# Substitutions in a nanobody against mercuric reductase

The target was mercuric reductase from Bacillota, possibly a single domain of it, and the binder was a nanobody; both chains are numbered sequentially as shown.

Target sequence: MKVTLKIEGMACGMCEAHVCETIRKAVPDAKKVKASKRKGTATFVTDQSLSKDELAKAIEETGYTCTGMDVD

Starting nanobody: QVQLQESGGGLVQAGSSLRLACAATGSISPFDFMGWYRQAPGKQRGMVAIIAKEGNTYYADSVKGRFTISRDNAKNTVYLQMNSLKPEDTATYYCHAVTFRRTLGPVGASAYWGQGTQVTVSS

Predicted starting complex, target first:
Amino acid sequence: MKVTLKIEGMACGMCEAHVCETIRKAVPDAKKVKASKRKGTATFVTDQSLSKDELAKAIEETGYTCTGMDVD
Amino acid sequence: QVQLQESGGGLVQAGSSLRLACAATGSISPFDFMGWYRQAPGKQRGMVAIIAKEGNTYYADSVKGRFTISRDNAKNTVYLQMNSLKPEDTATYYCHAVTFRRTLGPVGASAYWGQGTQVTVSS
Repeated sequence: MKVTLKIEGMACGMCEAHVCETIRKAVPDAKKVKASKRKGTATFVTDQSLSKDELAKAIEETGYTCTGMDVD
Repeated sequence: QVQLQESGGGLVQAGSSLRLACAATGSISPFDFMGWYRQAPGKQRGMVAIIAKEGNTYYADSVKGRFTISRDNAKNTVYLQMNSLKPEDTATYYCHAVTFRRTLGPVGASAYWGQGTQVTVSS
């Protein structure tokens, strides 16, 4: 399934890479991980079911704000 | 439990260097991320530099090339070498550490903050 997160706080050029690393640590089977500070989104593919609240919390513990999650 | 202790702040003139350190106690495993955030009066707290336990580094645009983050996983300590300091770098600098608990259930993350150390750069 494809997951799209809305993320605020990506204010720098390396923030996209940091968000991607965070996603890989929080969702170990994540594939095709991308982040765009311009769009305020991050996307990935996983075969595991996810809790929006728990993933958002993990993202926020690393210093970003997750305001939405859409699953294909 | 887990405590983060910052050191190395102070008052310096523009162009000077400072080295911050942050030692963690109460954790026997290396954190997944350690790093530094800063906040000046009237501004939002912002990322300065982050280092993963595997060694990947991430810098804010305004400090890239002047600041170098490093860590010693055995001592659970993160360092920030700050060169060519500018008055705009004046802020309270906070140590930050994150670990992920990976279980068969929901992913958990724990974050920790230091009390902050003041860096003041005068012209």

Every structure and every binding outcome below was computed, not measured, and should be read as a prediction.

## Trial 1: Asn56→Ser + Tyr58→Asp + Val107→Thr + Ala111→Phe

The first template was the starting nanobody. The modeled complex suggested that Asn56→Ser + Tyr58→Asp + Val107→Thr + Ala111→Phe, versus this template, greatly loosened binding to the target. In CDR2, Asn56 had hydrogen-bonded to target Glu21, and Tyr58 had done the same while packing against Met14, Ala17 and His18. In CDR3, Val107 had rested on Ala26 and Ala111 on Glu61. The variant could not be placed reliably, so its own contacts are unknown. Aspartate near Glu21 probably brought unfavorable like charge, but the four effects cannot be separated. The template was retained.

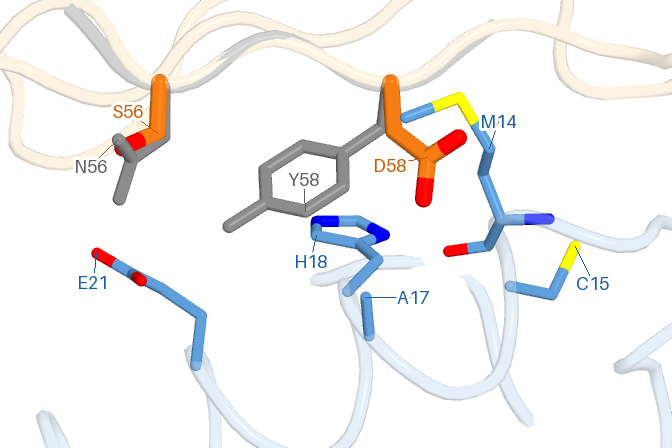
Tyr58→Asp and Asn56→Ser laid onto the earlier design's pose, with the old side chains in gray, the new ones in orange and target residues Met14, Cys15, Ala17, His18 and Glu21 in blue. The close-ups each come from a single predicted structure, whose polar contacts are dashed; the text follows the consensus of the predictions, so the two can differ.

## Trial 2: Asp32→Gln + Ala52→Asn + Phe100→Leu + Ala111→Lys

In the Asp32→Gln + Ala52→Asn + Phe100→Leu + Ala111→Lys variant, the predicted interaction with the target was severely weakened. Asp32 in CDR1 had formed a salt bridge with target Lys25, and Phe100 in CDR3 had covered Lys25 and Ala26. Ala52 in CDR2 had made only marginal contact, and Ala111 had lain against Glu61. No dependable placement emerged for the variant. Neutral glutamine cannot form the salt bridge to Lys25, a likely contributor to the loss, though not an isolated one. The starting nanobody remained the template.

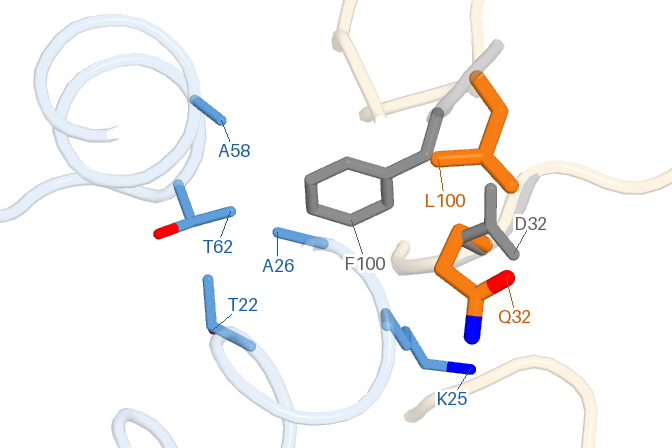
Phe100→Leu and Asp32→Gln laid onto the earlier design's pose, near target residues Thr22, Lys25, Ala26, Ala58 and Thr62.

## Trial 3: Ala111→Ser

With Ala111→Ser, the predicted hold of the binder on the target tightened. Ala111, late in CDR3, had only packed against target Glu61. Ser111 kept that contact and added hydrogen bonds to the Glu61 side chain from both its backbone and its own side chain. A small polar residue probably suited this spot because it could bond to the acidic glutamate without demanding much space. As the only substitution made, it accounts for the predicted gain. Ser111 was carried forward in the new template.

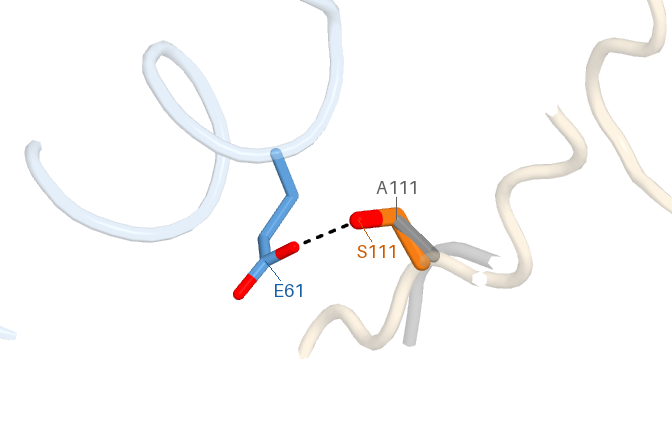
Ala111→Ser beside target residue Glu61.

## Trial 4: Asp32→Glu + Ile50→Arg + Tyr58→Ser + Phe100→Tyr

Relative to the template, Asp32→Glu + Ile50→Arg + Tyr58→Ser + Phe100→Tyr was predicted to disfavor complex formation with the target strongly. Ile50 in CDR2 had packed on target His18, next to the broad contact of Tyr58 with Met14, Ala17, His18 and Glu21. Asp32 had paired with Lys25, and Phe100 had touched Lys25 and Thr62. The variant's pose was too uncertain to show what replaced these contacts. Serine offers far less surface than tyrosine, which may have contributed, but the changes came together. The Ser111 design stayed as the template.

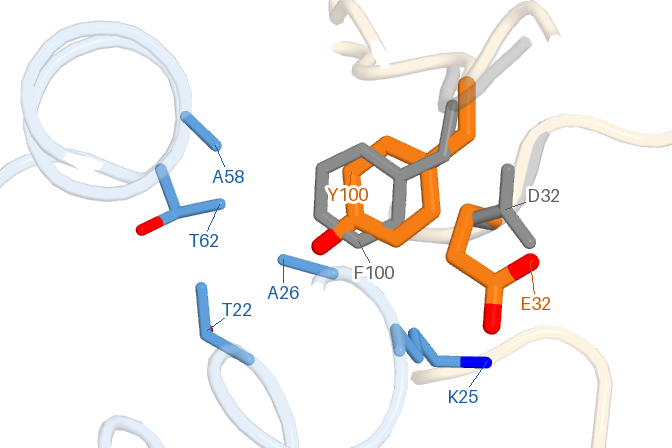
Phe100→Tyr and Asp32→Glu laid onto the earlier design's pose, near target residues Thr22, Lys25, Ala26, Ala58 and Thr62.

## Trial 5: Thr99→Ile + Thr103→Val + Pro106→Tyr + Ser110→Arg

On this prediction, Thr99→Ile + Thr103→Val + Pro106→Tyr + Ser110→Arg would make binding stronger. All four positions lie in CDR3. Pro106 had packed on target Ser51 and Glu54; Tyr106 packed on Leu50 and Ser51 instead. Neighboring Val107, itself unchanged, gained contact with Pro28. Residues 99 and 103 had no lasting target contact before or after, and residue 110 stayed at the margin of Glu61. The larger aromatic surface of Tyr106 may have helped beside Leu50, but the gain belongs to the set. All four substitutions joined Ser111 in the new template.

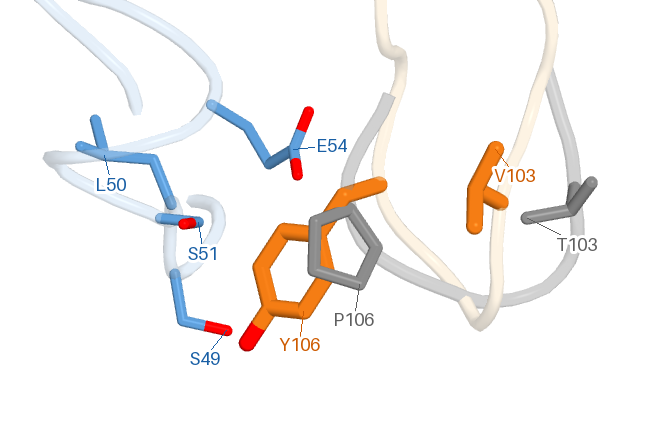
Pro106→Tyr and Thr103→Val, with target residues Ser49, Leu50, Ser51 and Glu54.

## Trial 6: His96→Tyr

Were the binder to take on His96→Tyr, the predicted result would be a large loss of binding. His96, in CDR3, had used its side chain to hydrogen-bond to the backbone of target Glu61 while packing on Thr62. Tyr96 kept both contacts and added a hydrogen bond to the backbone of Thr62. Elsewhere, Tyr106 lost its contact with Ser51. These contacts do not explain so large a decline; the greater bulk of tyrosine may have strained its surroundings, but that remains a guess. His96 was kept in the template.

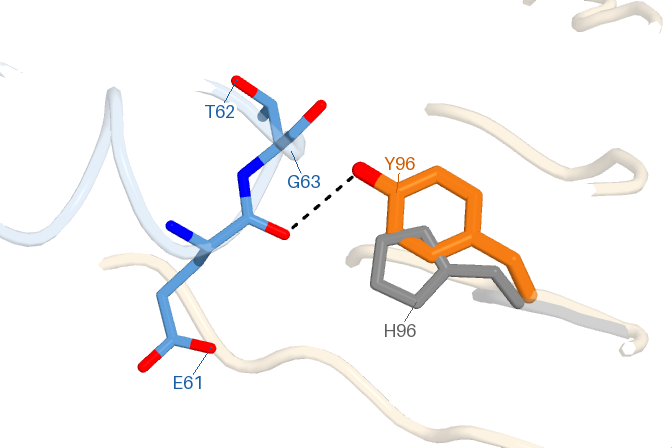
His96→Tyr near target residues Glu61, Thr62 and Gly63.

## Trial 7: Ile50→Val

The modeled complex suggested that Ile50→Val, versus the template, greatly loosened binding to the target. Ile50 in CDR2 had packed on target His18, and Val50 still did. However, framework residue Asp61 lost both its packing on Cys12 and its side-chain hydrogen bond to the backbone of Gly13. Valine is one carbon smaller, so it probably filled the space less fully; how that would disturb Asp61 is not clear from the contacts. The template kept Ile50.

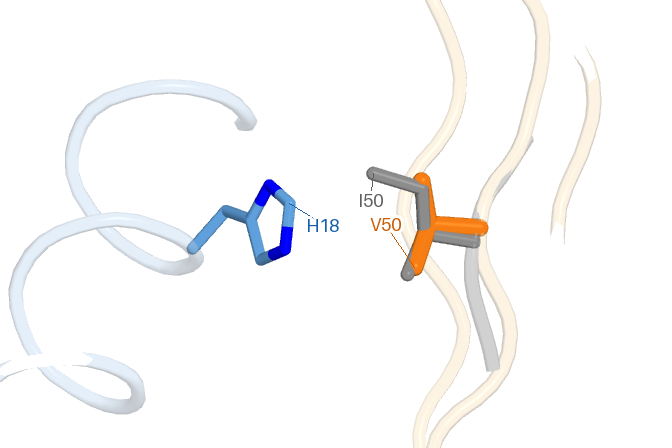
Ile50→Val beside target residue His18.

## Trial 8: Tyr58→Asp

In the Tyr58→Asp variant, the predicted interaction with the target was severely weakened. In the template, Tyr58 of CDR2 had packed on target Met14, Ala17, His18 and Glu21. With Asp58, the complex had no trustworthy pose. The substitution exchanged a large aromatic side chain for a small, negatively charged one, which probably removed useful surface and placed like charge near Glu21. Here the change stood alone, so the predicted loss can be assigned to it. Tyr58 was retained.

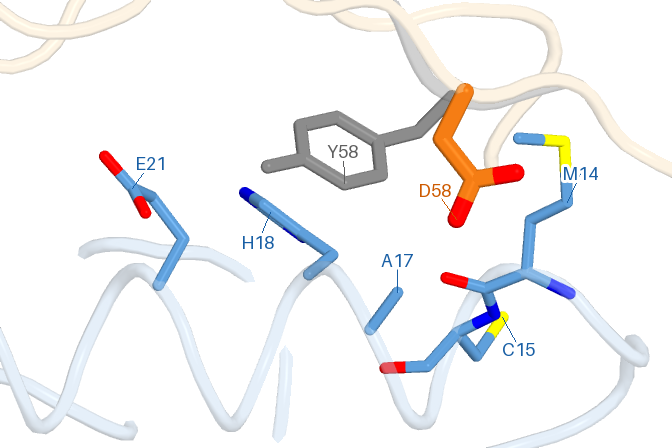
Tyr58→Asp laid onto the earlier design's pose, near target residues Met14, Cys15, Ala17, His18 and Glu21.

## Trial 9: Asp32→Glu + Phe33→Ser + Arg110→Ile + Ser111→Asp

With Asp32→Glu + Phe33→Ser + Arg110→Ile + Ser111→Asp, the predicted hold of the binder on the target loosened greatly. Phe33 in CDR1 had packed across target His18, Glu21, Thr22, Lys25 and Thr62, beside the Asp32–Lys25 salt bridge. At the other edge, Ser111 had hydrogen-bonded to Glu61, while Arg110 had contributed little. The new arrangement could not be modeled with confidence. Asp111 would probably meet Glu61 as like charge, one plausible liability among four changes. The template was unchanged.

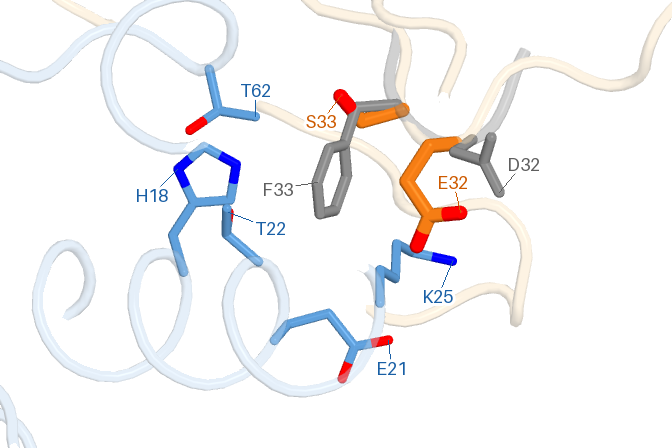
Phe33→Ser and Asp32→Glu laid onto the earlier design's pose, near target residues His18, Glu21, Thr22, Lys25 and Thr62.

## Trial 10: Asn56→Glu + Tyr58→Phe + Tyr59→Phe + Ser111→Met

Relative to the template, Asn56→Glu + Tyr58→Phe + Tyr59→Phe + Ser111→Met was predicted to disfavor complex formation with the target strongly. Tyr58 and Tyr59 in CDR2 had both packed on target Met14, Asn56 had lain at the fringe of Glu21, and Ser111 had bonded to Glu61. None of the replacement contacts could be assigned securely. Methionine cannot reproduce the serine side chain's hydrogen bonds, a probable cost, but the contribution of each substitution is unresolved. All four original residues stayed in the template.

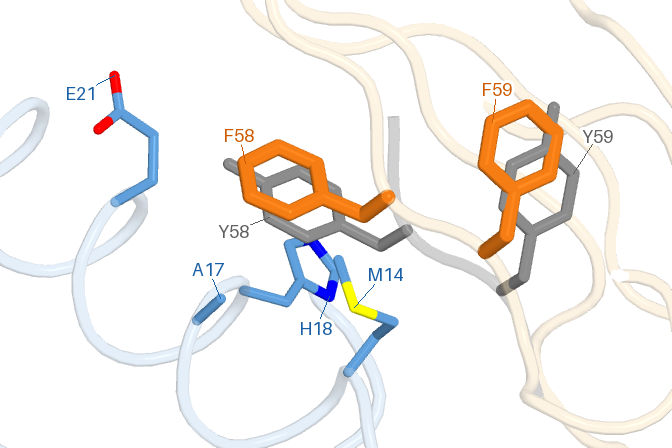
Tyr58→Phe and Tyr59→Phe, with target residues Met14, Ala17, His18 and Glu21.

## Trial 11: Asp32→Tyr + Thr57→Gln + Phe100→His + Val107→Glu

On this prediction, Asp32→Tyr + Thr57→Gln + Phe100→His + Val107→Glu would make binding much weaker. Asp32 had paired with target Lys25, and Phe100 had packed on Lys25, Ala26 and Thr62. Val107 had touched Ala26 and Pro28, whereas Thr57 in CDR2 had only brushed Met14. The model gave no firm position for the altered binder. Glu107 probably fitted poorly where valine had met nonpolar Ala26 and Pro28, though the combined loss cannot be pinned on it. The template stood.

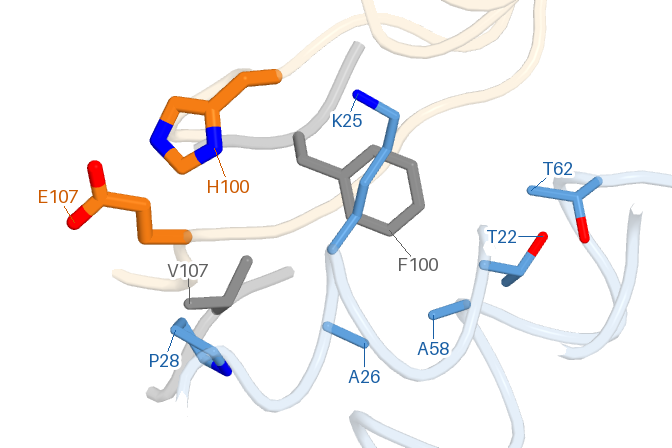
Phe100→His and Val107→Glu laid onto the earlier design's pose, near target residues Thr22, Lys25, Ala26, Pro28, Ala58 and Thr62.

## Trial 12: Ile50→Val + Tyr59→Phe + Tyr106→Phe + Gly108→Asp

Were the binder to take on Ile50→Val + Tyr59→Phe + Tyr106→Phe + Gly108→Asp, the predicted result would be a large loss of binding. Asp108 gained a salt bridge with target Lys57, and the backbone of Ala109 gained a hydrogen bond to the same lysine. Arg102 also reached Pro28. Against this, Phe106 lost the contacts Tyr106 had made with Leu50 and Ser51, Phe59 kept only slight contact with Met14, and Asp61 lost its bond to Gly13. Val50 still packed on His18. The new charge pair evidently did not compensate. The template was retained.

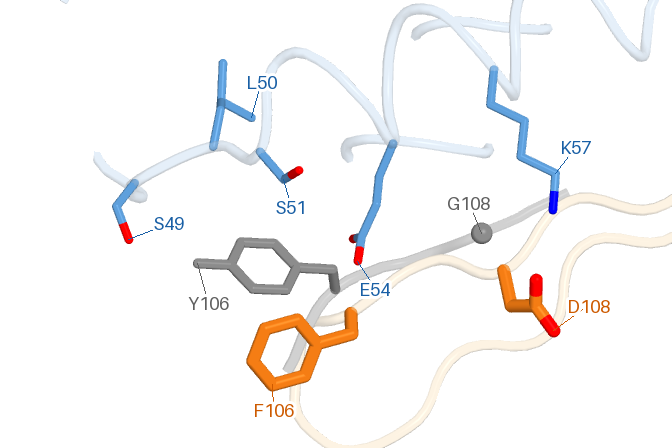
Tyr106→Phe and Gly108→Asp, with target residues Ser49, Leu50, Ser51, Glu54 and Lys57.

## Trial 13: Phe100→Leu + Ala109→Gly + Arg110→Gln + Ser111→Lys

The modeled complex suggested that Phe100→Leu + Ala109→Gly + Arg110→Gln + Ser111→Lys, versus the template, greatly loosened binding to the target. Leu100 still packed on target Lys25 and Thr62, with Thr22 and Ala58 replacing Ala26. Arg101 gained a salt bridge with Glu54. Yet Lys111 lost the hydrogen bonds of Ser111 to Glu61, Gly109 lost most of its predecessor's packing, and the Asp32–Lys25 salt bridge and the His96 bond to Glu61 disappeared. Lysine's positive charge alone evidently did not make up for the lost network. The template was kept.

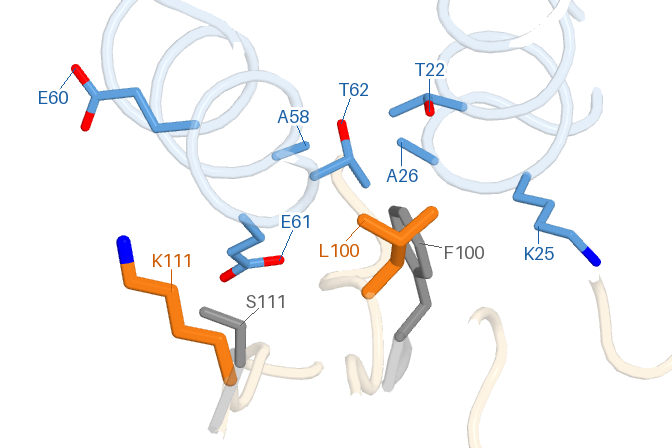
Phe100→Leu and Ser111→Lys, with target residues Thr22, Lys25, Ala26, Ala58, Glu60, Glu61 and Thr62.

## Trial 14: Tyr58→Arg + His96→Tyr + Val107→Ala + Gly108→Asn

In the Tyr58→Arg + His96→Tyr + Val107→Ala + Gly108→Asn variant, the predicted interaction with the target was severely weakened. Tyr58 had packed on target Met14, Ala17, His18 and Glu21, His96 had bonded to the backbone of Glu61, and Val107 had touched Ala26 and Pro28. Gly108 had lain only near Glu54. The resulting pose was unreliable. Arg58 carried a charge opposite to that of Glu21 but lacked tyrosine's aromatic ring, a probable disadvantage within this mixed set. None of the substitutions entered the template.

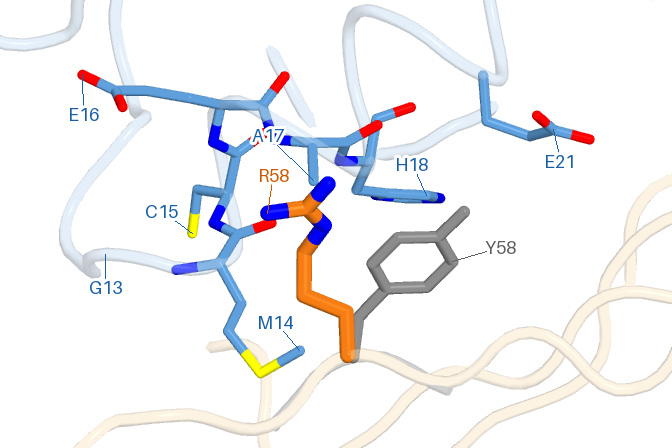
Tyr58→Arg laid onto the earlier design's pose, near target residues Gly13, Met14, Cys15, Glu16, Ala17, His18 and Glu21.

## Trial 15: Ile50→Leu + Val98→Ile + Phe100→Val + Tyr106→Lys

With Ile50→Leu + Val98→Ile + Phe100→Val + Tyr106→Lys, the predicted hold of the binder on the target loosened greatly. Ile50 had packed on target His18, Val98 in CDR3 on Thr62, Phe100 on Lys25, Ala26 and Thr62, and Tyr106 on Leu50 and Ser51. Their replacements had no clear placement. Val100 is smaller than phenylalanine and not aromatic, so it probably covered less of the target, but no single change was isolated. The template was unaltered.

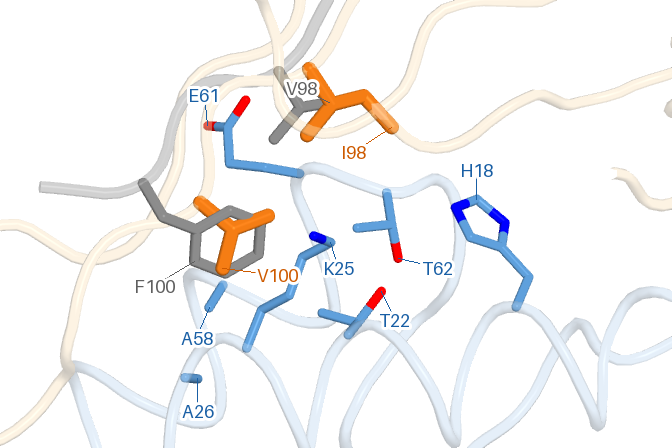
Phe100→Val and Val98→Ile, with target residues His18, Thr22, Lys25, Ala26, Ala58, Glu61 and Thr62.

## Trial 16: Asn56→Asp + Tyr106→Leu + Val107→Ile + Ser111→Asn

Relative to the template, Asn56→Asp + Tyr106→Leu + Val107→Ile + Ser111→Asn was predicted to disfavor complex formation with the target strongly. Asn56 had only grazed target Glu21, while Tyr106 and Val107 had packed on the Leu50–Ser51 and Ala26–Pro28 surfaces, and Ser111 had bonded to Glu61. No settled pose was obtained. Asn111 is polar like serine but bulkier, so size may have mattered there; the grouped changes leave this open. The template was retained.

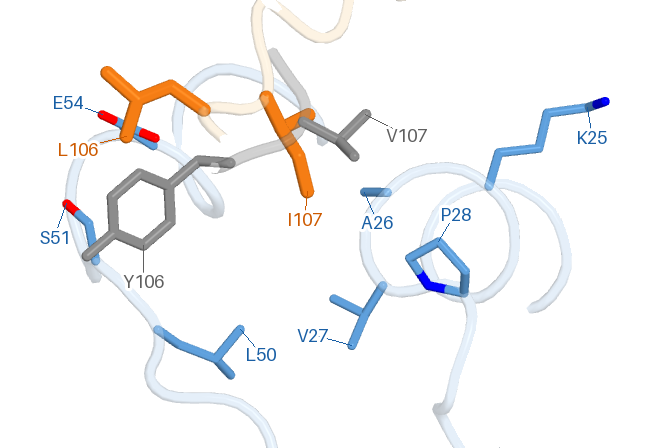
Val107→Ile and Tyr106→Leu, with target residues Lys25, Ala26, Val27, Pro28, Leu50, Ser51 and Glu54.

## Trial 17: Phe33→Trp + Thr57→Val + Tyr58→Gly + Phe100→Val

On this prediction, Phe33→Trp + Thr57→Val + Tyr58→Gly + Phe100→Val would make binding much weaker. Phe33 had spanned target His18, Glu21, Thr22, Lys25 and Thr62; Tyr58 had covered Met14, Ala17, His18 and Glu21; and Phe100 had met Lys25, Ala26 and Thr62. Thr57 had been peripheral. The model could not settle the variant at the site. Glycine has no side chain with which to replace tyrosine's packing, a probable but not separable cause. The template remained in place.

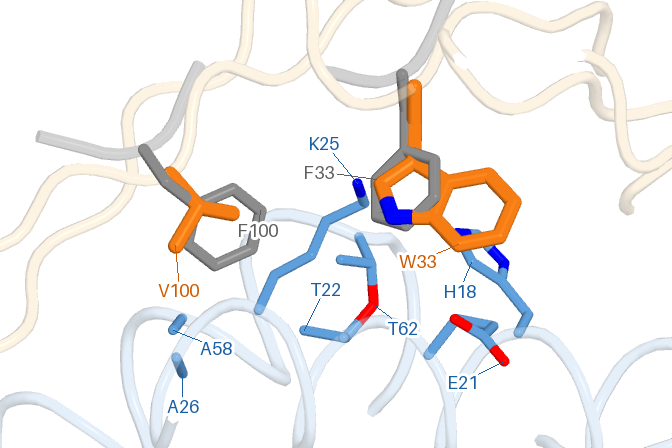
Phe33→Trp and Phe100→Val, with target residues His18, Glu21, Thr22, Lys25, Ala26, Ala58 and Thr62.

## Trial 18: Ile50→Leu + Asn56→Ser + Gly108→Arg + Arg110→Phe

Were the binder to take on Ile50→Leu + Asn56→Ser + Gly108→Arg + Arg110→Phe, the predicted result would be a large loss of binding. Leu50 still packed on target His18, and Arg108 gained a salt bridge with Glu54. Ser56 and Phe110 had no lasting contact, although their predecessors had offered little either. The backbone hydrogen bond from Ser111 to Glu61 was lost. That single missing bond hardly explains the size of the decline, and the cause remains unclear. The template did not change.

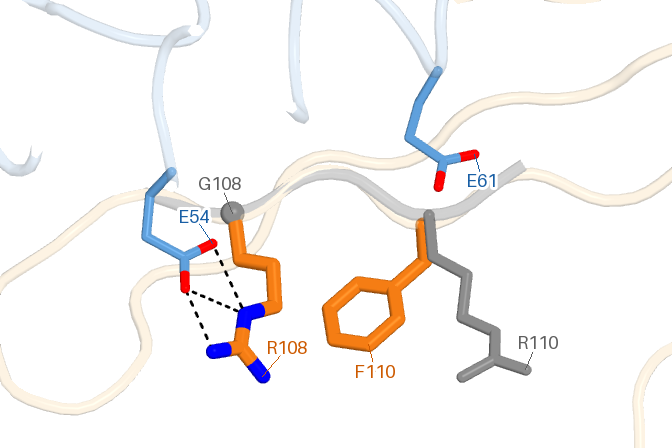
Gly108→Arg and Arg110→Phe, with target residues Glu54 and Glu61.

## Trial 19: Phe33→Leu + Ile50→Leu + Val98→Thr + Phe100→Ile

The modeled complex suggested that Phe33→Leu + Ile50→Leu + Val98→Thr + Phe100→Ile, versus the template, greatly loosened binding to the target. Phe33 and Phe100 had both packed on target Lys25 and Thr62, Ile50 on His18, and Val98 on Thr62. The variant's contacts could not be established. Two aromatic rings were exchanged for aliphatic side chains, which probably reduced the surface available around Lys25, though the four changes were not tested apart. The template was kept.

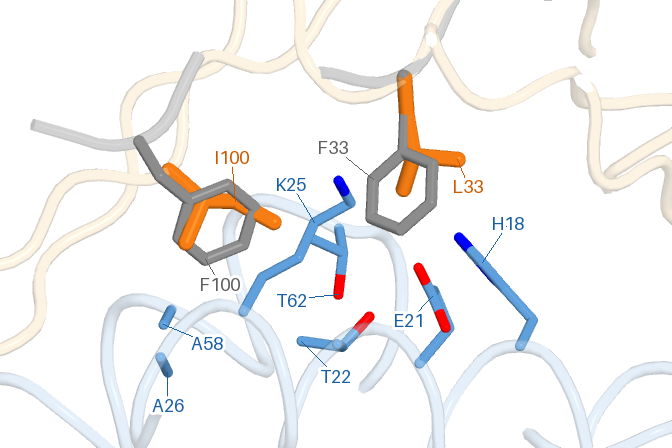
Phe33→Leu and Phe100→Ile laid onto the earlier design's pose, near target residues His18, Glu21, Thr22, Lys25, Ala26, Ala58 and Thr62.

## The best design and what the target favors

The best design was the template set in Trial 5, carrying Thr99→Ile + Thr103→Val + Pro106→Tyr + Ser110→Arg + Ala111→Ser. It was predicted to bind far better than the starting nanobody, with a confidently modeled interface.

Final nanobody: QVQLQESGGGLVQAGSSLRLACAATGSISPFDFMGWYRQAPGKQRGMVAIIAKEGNTYYADSVKGRFTISRDNAKNTVYLQMNSLKPEDTATYYCHAVIFRRVLGYVGARSYWGQGTQVTVSS

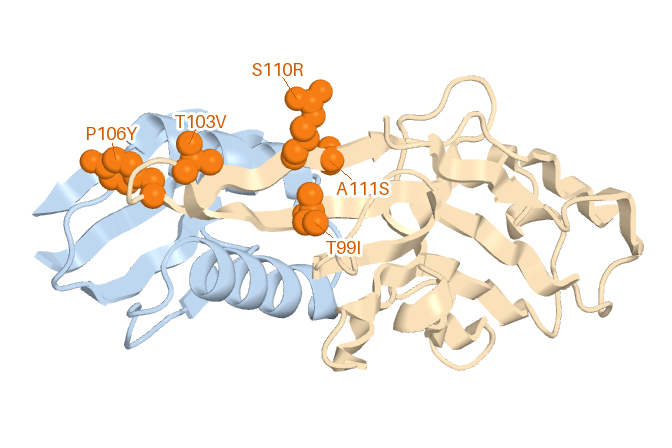
The whole final complex, with the target in pale blue, the binder in pale orange and the side chains that differ from the start shown as orange spheres.

The predictions favor a binder that covers the target's helical surface with aromatic and aliphatic side chains and secures its edges with well-placed polar groups. The clearest evidence comes from positions changed alone. Position 58 favored tyrosine over aspartate, and every variant that also replaced Tyr58 with serine, phenylalanine, arginine or glycine lost predicted binding, though always alongside other changes. Position 50 favored isoleucine over valine against His18; leucine and arginine appeared only in losing combinations. Position 96 favored histidine over tyrosine, for reasons the contacts leave open.

At position 111, serine was favored over alanine beside Glu61. Larger or charged replacements are best avoided there, although they were never tested alone. Phe33 and Phe100 supply aromatic surface around Lys25 and Thr62, and no substitute at either position appeared in an improved design. Asp32 offers the negative charge that pairs with Lys25; even glutamate was found only in losing sets. Tyr106 beside Leu50 and Ser51, and Val107 beside Ala26 and Pro28, are worth keeping, with the same reservation.

Finally, added salt bridges at the rim, to Lys57 or Glu54, did not rescue designs whose other contacts had changed. The predictions therefore favor preserving the central packing and the Glu61 hydrogen bonds before seeking new charge pairs.